# Notebook: a minibinder against a HicB family protein

The target is a HicB family protein; the sequence shown may be one domain of it.

Target sequence: MASKLIVTHLNHDLQGRKSYVSLIWSDDPTRRLGLEVPFGTALADAETAARTALTALARELDESELSPVASSA

Starting binder sequence: MRRRRRRIRRLVRRARRIHRRFLREIGVHPDELVDRKGRAIPRGDSIFVRYPAILRRENGEEKELELEVAVPLSWLQ

A model of the two together, with the target as the first chain:
Amino acid sequence: MASKLIVTHLNHDLQGRKSYVSLIWSDDPTRRLGLEVPFGTALADAETAARTALTALARELDESELSPVASSA
Amino acid sequence: MRRRRRRIRRLVRRARRIHRRFLREIGVHPDELVDRKGRAIPRGDSIFVRYPAILRRENGEEKELELEVAVPLSWLQ
């Protein structure tokens, strides 16, 4: 059975005009991921917006070279 | 008798008005909120209001999540 991503929070930063979705994995809720989504994303759209943001991030990763980070491990 | 607490309560009330207006503008339906008042949390230079909310998917499933809106204290002065 595949792990699922669960939306736990939708946050709106009115000053910065940014919104964020927080996710956890169903099989390990201590793993957390925060994604920027369009400002003002409605509650009903939070899951779709998070999926879109995650897909875009993965696409950016595919198109990028990974930079070495000092003492990465 | 507690000047700091009264000031904080006033700031929380103003934050809640701003948050309710914003939620209306983005189309959050009141029935999506378990508690329409929310819990106000002063944190750093902002006041956060957290609303326990229910996300309803198109297939009828319901999920619980936290809706959180932050406004800077500078907007409330």

Everything below, structures and outcomes alike, is computed by a structural model rather than measured, so the effects described are likely but unverified.

## Leu55 to Arg

Leu55 sits on the binder's second strand, where its nonpolar side chain rests against target Glu47, on a helix. The mutation puts a long, positively charged side chain there.

The mutant is less likely to bind, by the model, and Leu55 stays. Arg55 does form a salt bridge with target Glu47 and also reaches target Leu43 and Ala44. The extra contacts don't explain the loss. One possibility is that binder Arg57 already pairs with Glu47, so a second positive charge adds little.

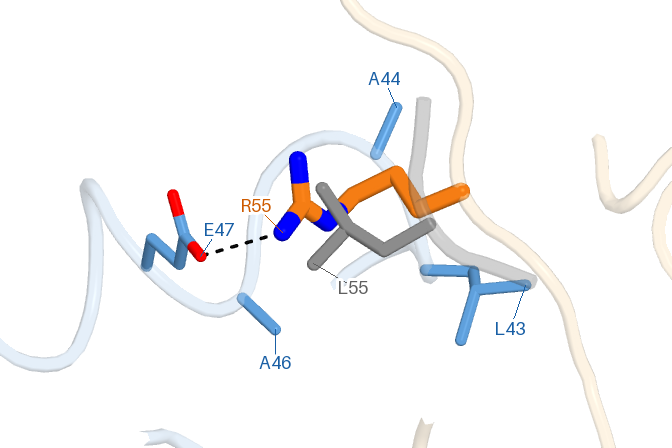
Leu55 to Arg, with the old side chain in gray, the new one in orange and target residues Leu43, Ala44, Ala46 and Glu47 in blue. Throughout, dashed lines are the polar contacts of just the one model drawn; a bond that most other predictions lack is treated as absent in the text.

## Trp75 to Leu

Trp75 lies in the loop near the binder's C-terminus. Its broad aromatic ring covers target Leu14 and Gln15, in a loop just after the target's strand. Leucine keeps the nonpolar character but is much smaller.

By the model, this mutant is less likely to bind than the running best, which keeps its tryptophan. Leu75 has no lasting contact with the target. The likely reason is size: the shorter side chain gives up the surface that the ring covers.

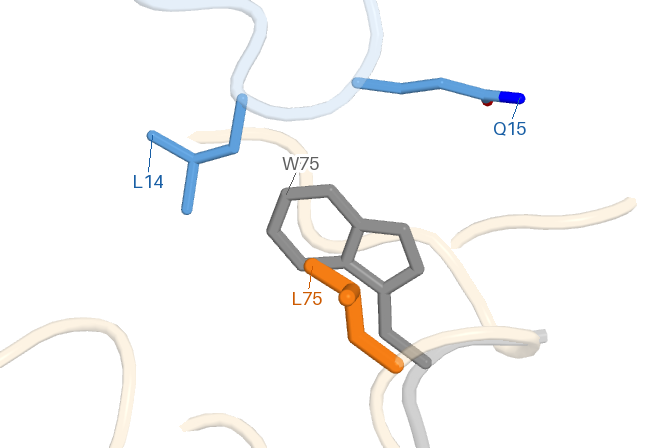
Trp75 to Leu, beside target residues Leu14 and Gln15.

## Pro72 to Phe

Pro72 is at the end of the binder's third strand, against target Gln15. The mutation replaces its compact ring with a large aromatic one.

The model rates the mutant less likely to bind, and Pro72 is retained. Phe72 still lies against Gln15, and its backbone now hydrogen-bonds to that residue. On contacts alone this looks like a gain, so the contacts don't account for the result.

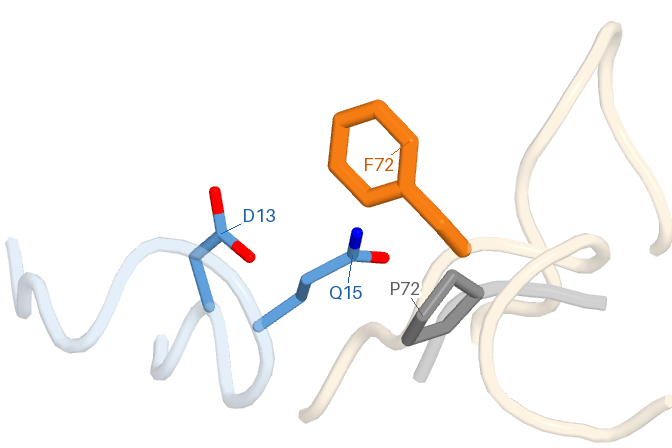
Pro72 to Phe, with target residues Asp13 and Gln15.

## Leu67 to Asn

Leu67 is in the middle of the third strand, its side chain against target Leu10, a nonpolar residue on the target's strand. Asparagine is slightly smaller in bulk and, more importantly, polar.

This mutant is far less likely to bind, by the model, so the running best is unchanged. The model no longer settles on a reliable placement of the binder, which leaves no new contacts to interpret. Setting a polar amide against a nonpolar leucine is a plausible cause.

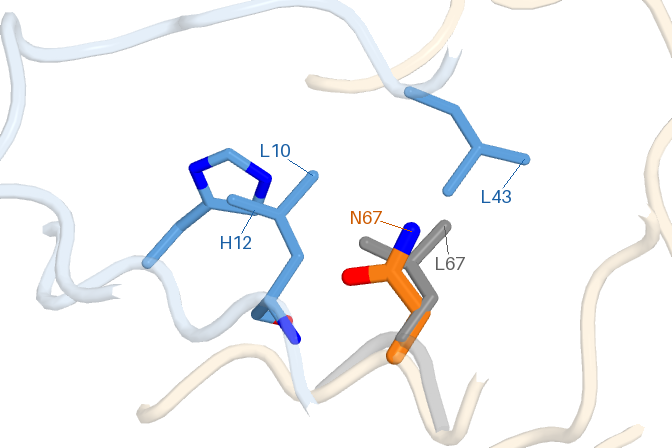
Leu67 to Asn, with target residues Leu10, His12 and Leu43.

## Glu66 to Ile

Glu66, also on the third strand, pairs through its backbone with target Thr8 and Leu10, strand to strand. Its side chain lies against target His9. The mutation swaps a negative charge for a branched, nonpolar side chain.

The mutant is more likely to bind, by the model, and becomes the running best, so Ile66 is carried forward. Its listed contacts are the same as before: both backbone partners and His9. The gain may therefore come from the strand itself, since isoleucine's branched side chain suits strands well.

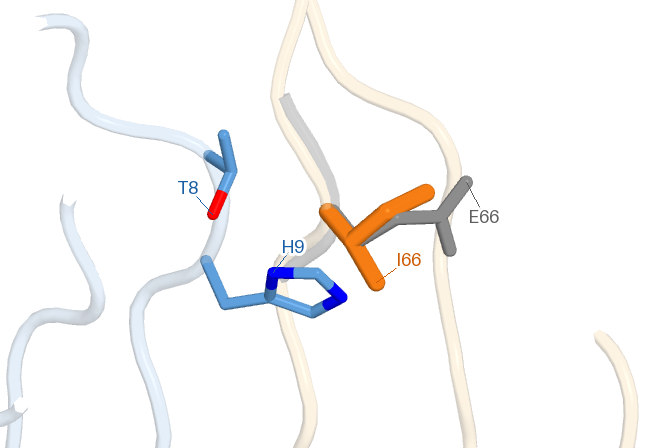
Glu66 to Ile, with target residues Thr8 and His9.

## Leu65 to Phe

Leu65 begins the stretch of third strand that lines the target, touching Thr8 on the target's strand and Leu43 on its helix. Phenylalanine is also nonpolar, but bulkier and flat.

Binding is less likely for this mutant, by the model, and Leu65 remains. Phe65 keeps Leu43, loses Thr8, and reaches target Val7 and Glu47 instead. Around it, binder Ala53 loses its contact with Leu43, and binder Leu55 moves from Glu47 to Ala44. The larger ring probably crowds its neighbors out of place.

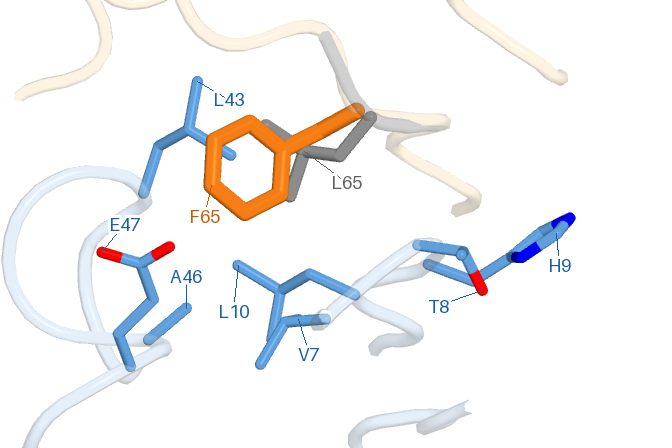
Leu65 to Phe, among target residues Val7, Thr8, His9, Leu10, Leu43, Ala46 and Glu47.

## Trp75 to Val

Trp75 is tried again, still covering target Leu14 and Gln15. Valine is nonpolar and smaller even than leucine.

The model finds this mutant less likely to bind, and the tryptophan stays. Val75, like Leu75 before it, keeps no lasting hold on the target. Loss of the large aromatic surface is the likely reason, and it fits both substitutions.

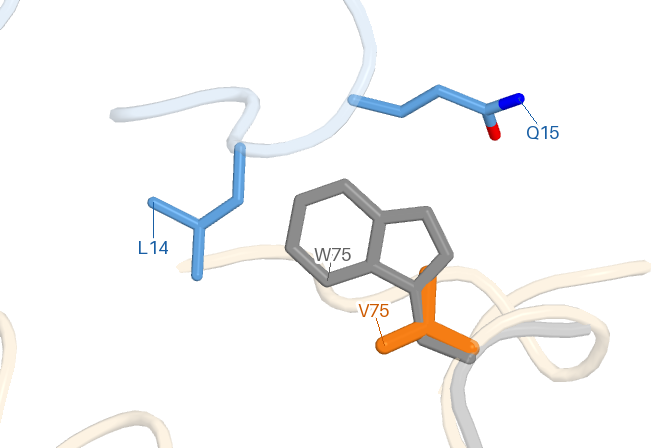
Trp75 to Val, with target residues Leu14 and Gln15.

## Ala53 to Met

Ala53 is on the second strand, its small methyl group against target Leu43. Methionine offers a longer, flexible nonpolar side chain.

The mutant is much less likely to bind, by the model, and is dropped. As with Asn67, the predicted placement is too uncertain to supply contacts. Since both side chains are nonpolar, the added size is the likelier problem: the space beside Leu43 may be too tight for it.

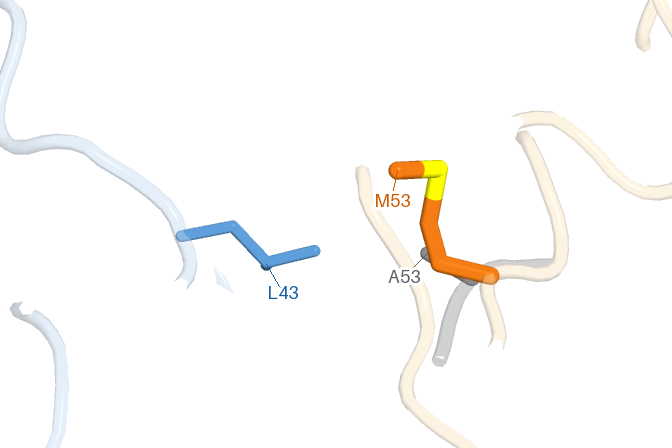
Ala53 to Met, beside target residue Leu43.

## Val71 to Leu

Val71, late in the third strand, only grazes target Leu14. Leucine adds one carbon to a side chain of the same nonpolar kind.

The outcome is a near tie: the mutant is about as likely to bind as the running best, by the model, and Val71 is kept. Leu71 makes a firmer contact with Leu14, but this brings no clear benefit. That edge of the interface may already be well enough covered by other residues.

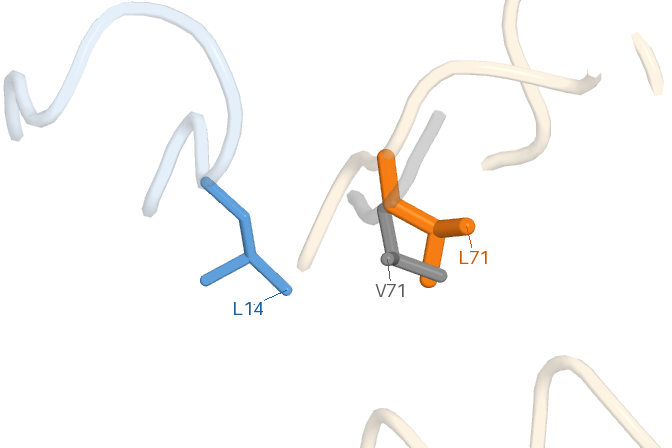
Val71 to Leu, with target residue Leu14.

## Ile26 to Tyr

Ile26 is on the binder's first helix, where it touches target His12 on the strand and Gly40 in a loop. Tyrosine brings a larger aromatic ring with a polar hydroxyl group.

By the model the mutant is less likely to bind, and Ile26 stays in place. Tyr26 still meets Gly40 but no longer touches His12. The bulkier side chain probably fits less well between these two residues.

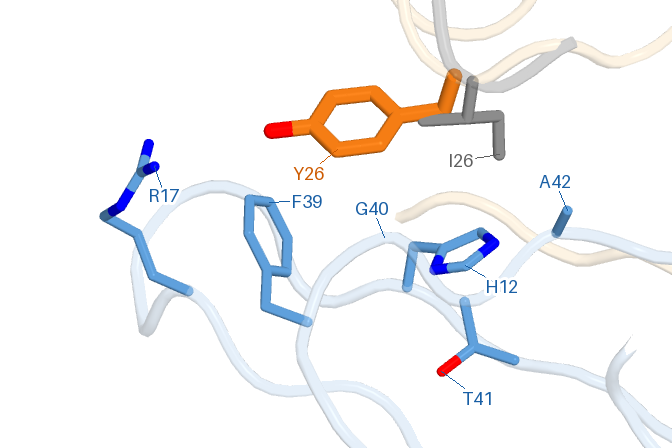
Ile26 to Tyr, with target residues His12, Arg17, Phe39, Gly40, Thr41 and Ala42.

## Glu58 to Pro

Glu58 lies in the loop after the second strand and has no lasting contact with the target. The mutation removes a negative charge and introduces proline's rigid ring.

This mutant is more likely to bind, by the model, and is the new running best, now carrying both Ile66 and Pro58. Pro58 doesn't touch the target either, and binder Trp75 even loses its contact with Gln15, though it keeps Leu14. The benefit is thus probably internal to the binder, perhaps a steadier loop.

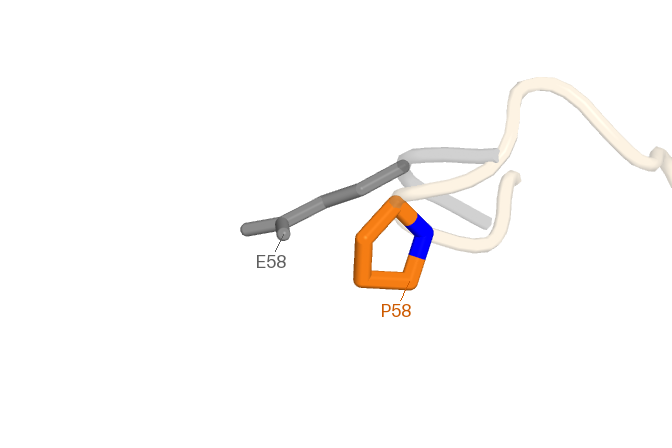
Glu58 to Pro, where no target residue is close enough to be drawn.

## Leu55 to Arg, again

The first mutation returns on the newer background. Here Leu55 touches target Leu43 as well as Glu47.

The mutant is far less likely to bind than the running best, by the model, and leucine is kept once more. Arg55 holds on to both residues and adds a salt bridge with Glu47, while binder Glu68 gains a contact with target Asn11. As before, the contacts alone don't reveal the cost. A redundant charge beside Arg57 remains a reasonable guess.

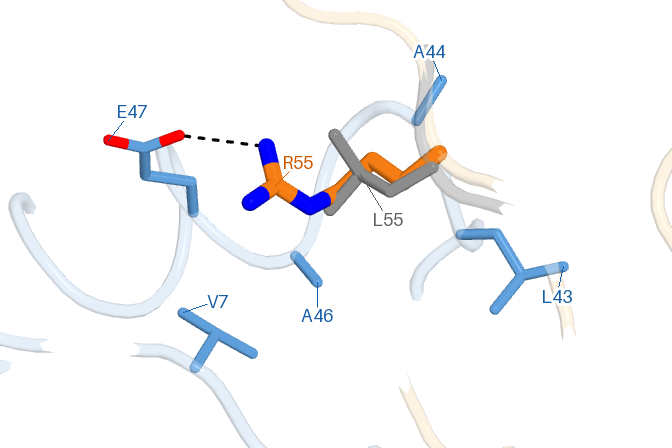
Leu55 to Arg on the newer background, with target residues Val7, Leu43, Ala44, Ala46 and Glu47.

## Leu67 to Tyr

Leu67 now touches target Leu43 as well as Leu10, linking the target's strand and helix. Tyrosine is larger and aromatic, with a polar tip.

The model makes this mutant far less likely to bind, and Leu67 is retained. Tyr67 keeps Leu10 and gains a hydrogen bond to His12, but loses Leu43. Nearby, binder Glu32 and Leu55 also lose Leu43, and Ile26 loses His12. New contacts from Glu68 to Asn11 and from Trp75 to Gln15 don't make up for this. The tyrosine is probably too bulky for the site.

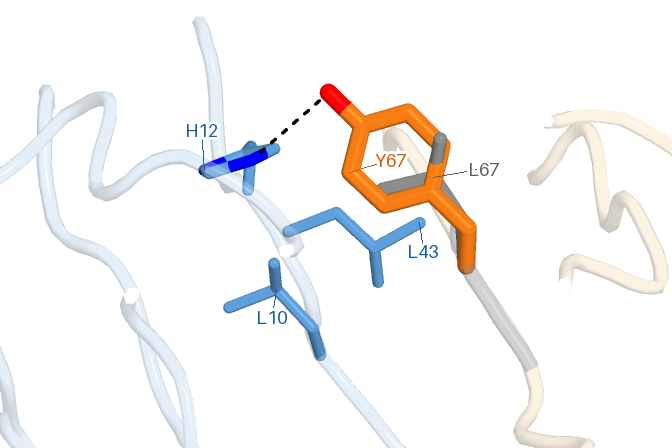
Leu67 to Tyr, with target residues Leu10, His12 and Leu43.

## Lys63 to Ser

Lys63, near the start of the third strand, makes only slight contact with target Ile6, Val7 and Glu47. Serine is short and uncharged.

Even so, the mutant is far less likely to bind, by the model, and the lysine stays. Ser63 doesn't reach the target, though Glu68 gains a contact with Asn11. Losing a positive charge near the negative Glu47 may contribute, but such light contacts hardly explain so large a drop.

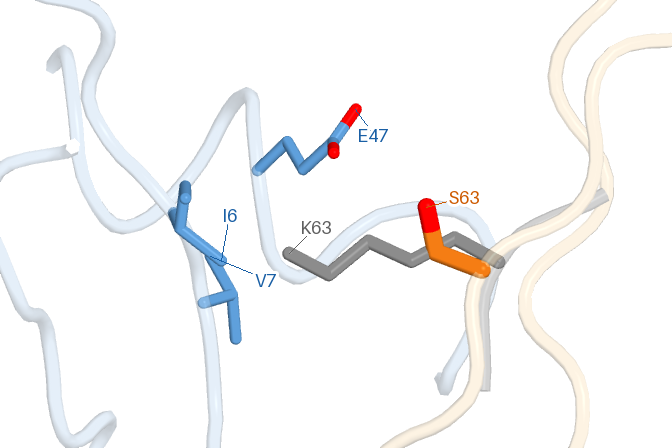
Lys63 to Ser, with target residues Ile6, Val7 and Glu47.

## Pro52 to Asp

Pro52 is on the second strand, next to Ala53, and has no lasting contact with the target. Aspartate replaces its ring with a negative charge.

The mutant is about as likely to bind as the running best, by the model, which is left as it was. Asp52 doesn't touch the target. Binder Leu55 and Leu67 both lose their contact with Leu43, yet the prediction hardly moves. The position probably faces away from the target and tolerates either residue.

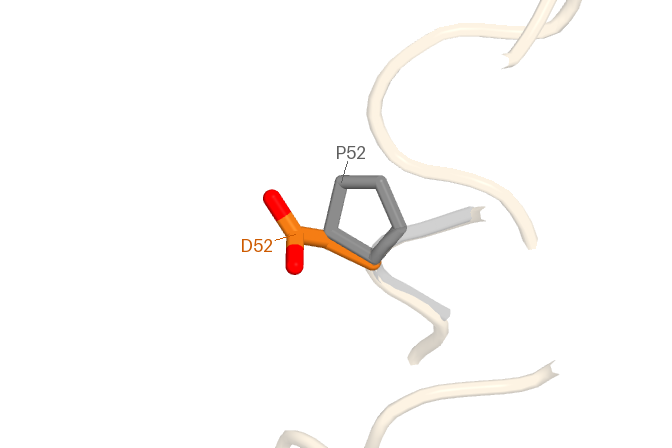
Pro52 to Asp, where no target residue is close enough to be drawn.

## Ile66 to Pro

Ile66, carried forward earlier, pairs through its backbone with target Thr8 and Leu10 and lays its side chain against His9.

With proline there, binding is far less likely, by the model, and Ile66 stays. Pro66 still touches His9 and keeps the backbone bond with Leu10, but the one with Thr8 is gone. Proline lacks the backbone hydrogen that strand pairing uses, which is the likely reason. Leu55 and Leu67 also lose Leu43, while Leu65 gains Val7 and His9 and Glu68 gains a hydrogen bond to Asn11.

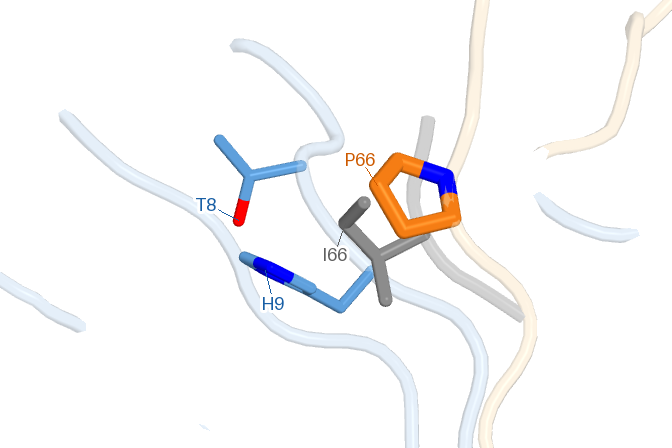
Ile66 to Pro, with target residues Thr8 and His9.

## The overall best

The best design is the starting binder with two mutations, Glu66 to Ile and Glu58 to Pro. By the model, it is much more likely to bind than the start.

Final binder sequence: MRRRRRRIRRLVRRARRIHRRFLREIGVHPDELVDRKGRAIPRGDSIFVRYPAILRRPNGEEKELILEVAVPLSWLQ

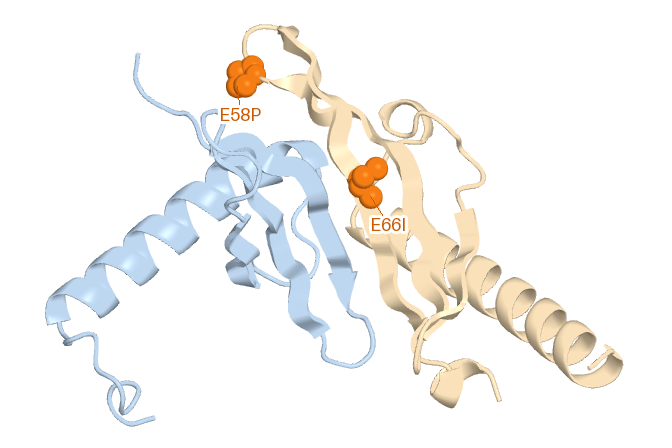
The whole final complex, with the target in pale blue, the binder in pale orange and the side chains that differ from the start as orange spheres.

## What this target wants from a binder

The predictions favor a binder strand that pairs, backbone to backbone, with the target's strand from Thr8 to Leu14. Binder residues 66, 68 and 70 carry that pairing. Position 66 favors isoleucine over glutamate, and proline should be avoided there.

Beside the strand, target Leu10 and Leu43 call for nonpolar side chains of the right size. Leucine is favored at 65 and 67: phenylalanine at 65 is predicted to weaken binding, and both asparagine and tyrosine at 67 to weaken it greatly. Alanine suits position 53, where methionine appears too large. At 55, leucine is favored over arginine on both backgrounds, even though arginine gains a salt bridge. Arg57 already pairs with Glu47, and Lys63 is worth keeping although its contacts are slight.

At the other end, Ile26 suits the site by His12 and Gly40 better than tyrosine. Trp75 covers Leu14 in a way that neither leucine nor valine matches. Proline is preferred to phenylalanine at 72, for reasons the contacts leave open, while valine and leucine are nearly interchangeable at 71.

Residues away from the target matter too. Proline at 58 is predicted to help without touching it, whereas proline and aspartate at 52 come out about even. The general caution is that an added contact, even a salt bridge or hydrogen bond, doesn't ensure a better prediction if it disturbs a nonpolar fit that already works.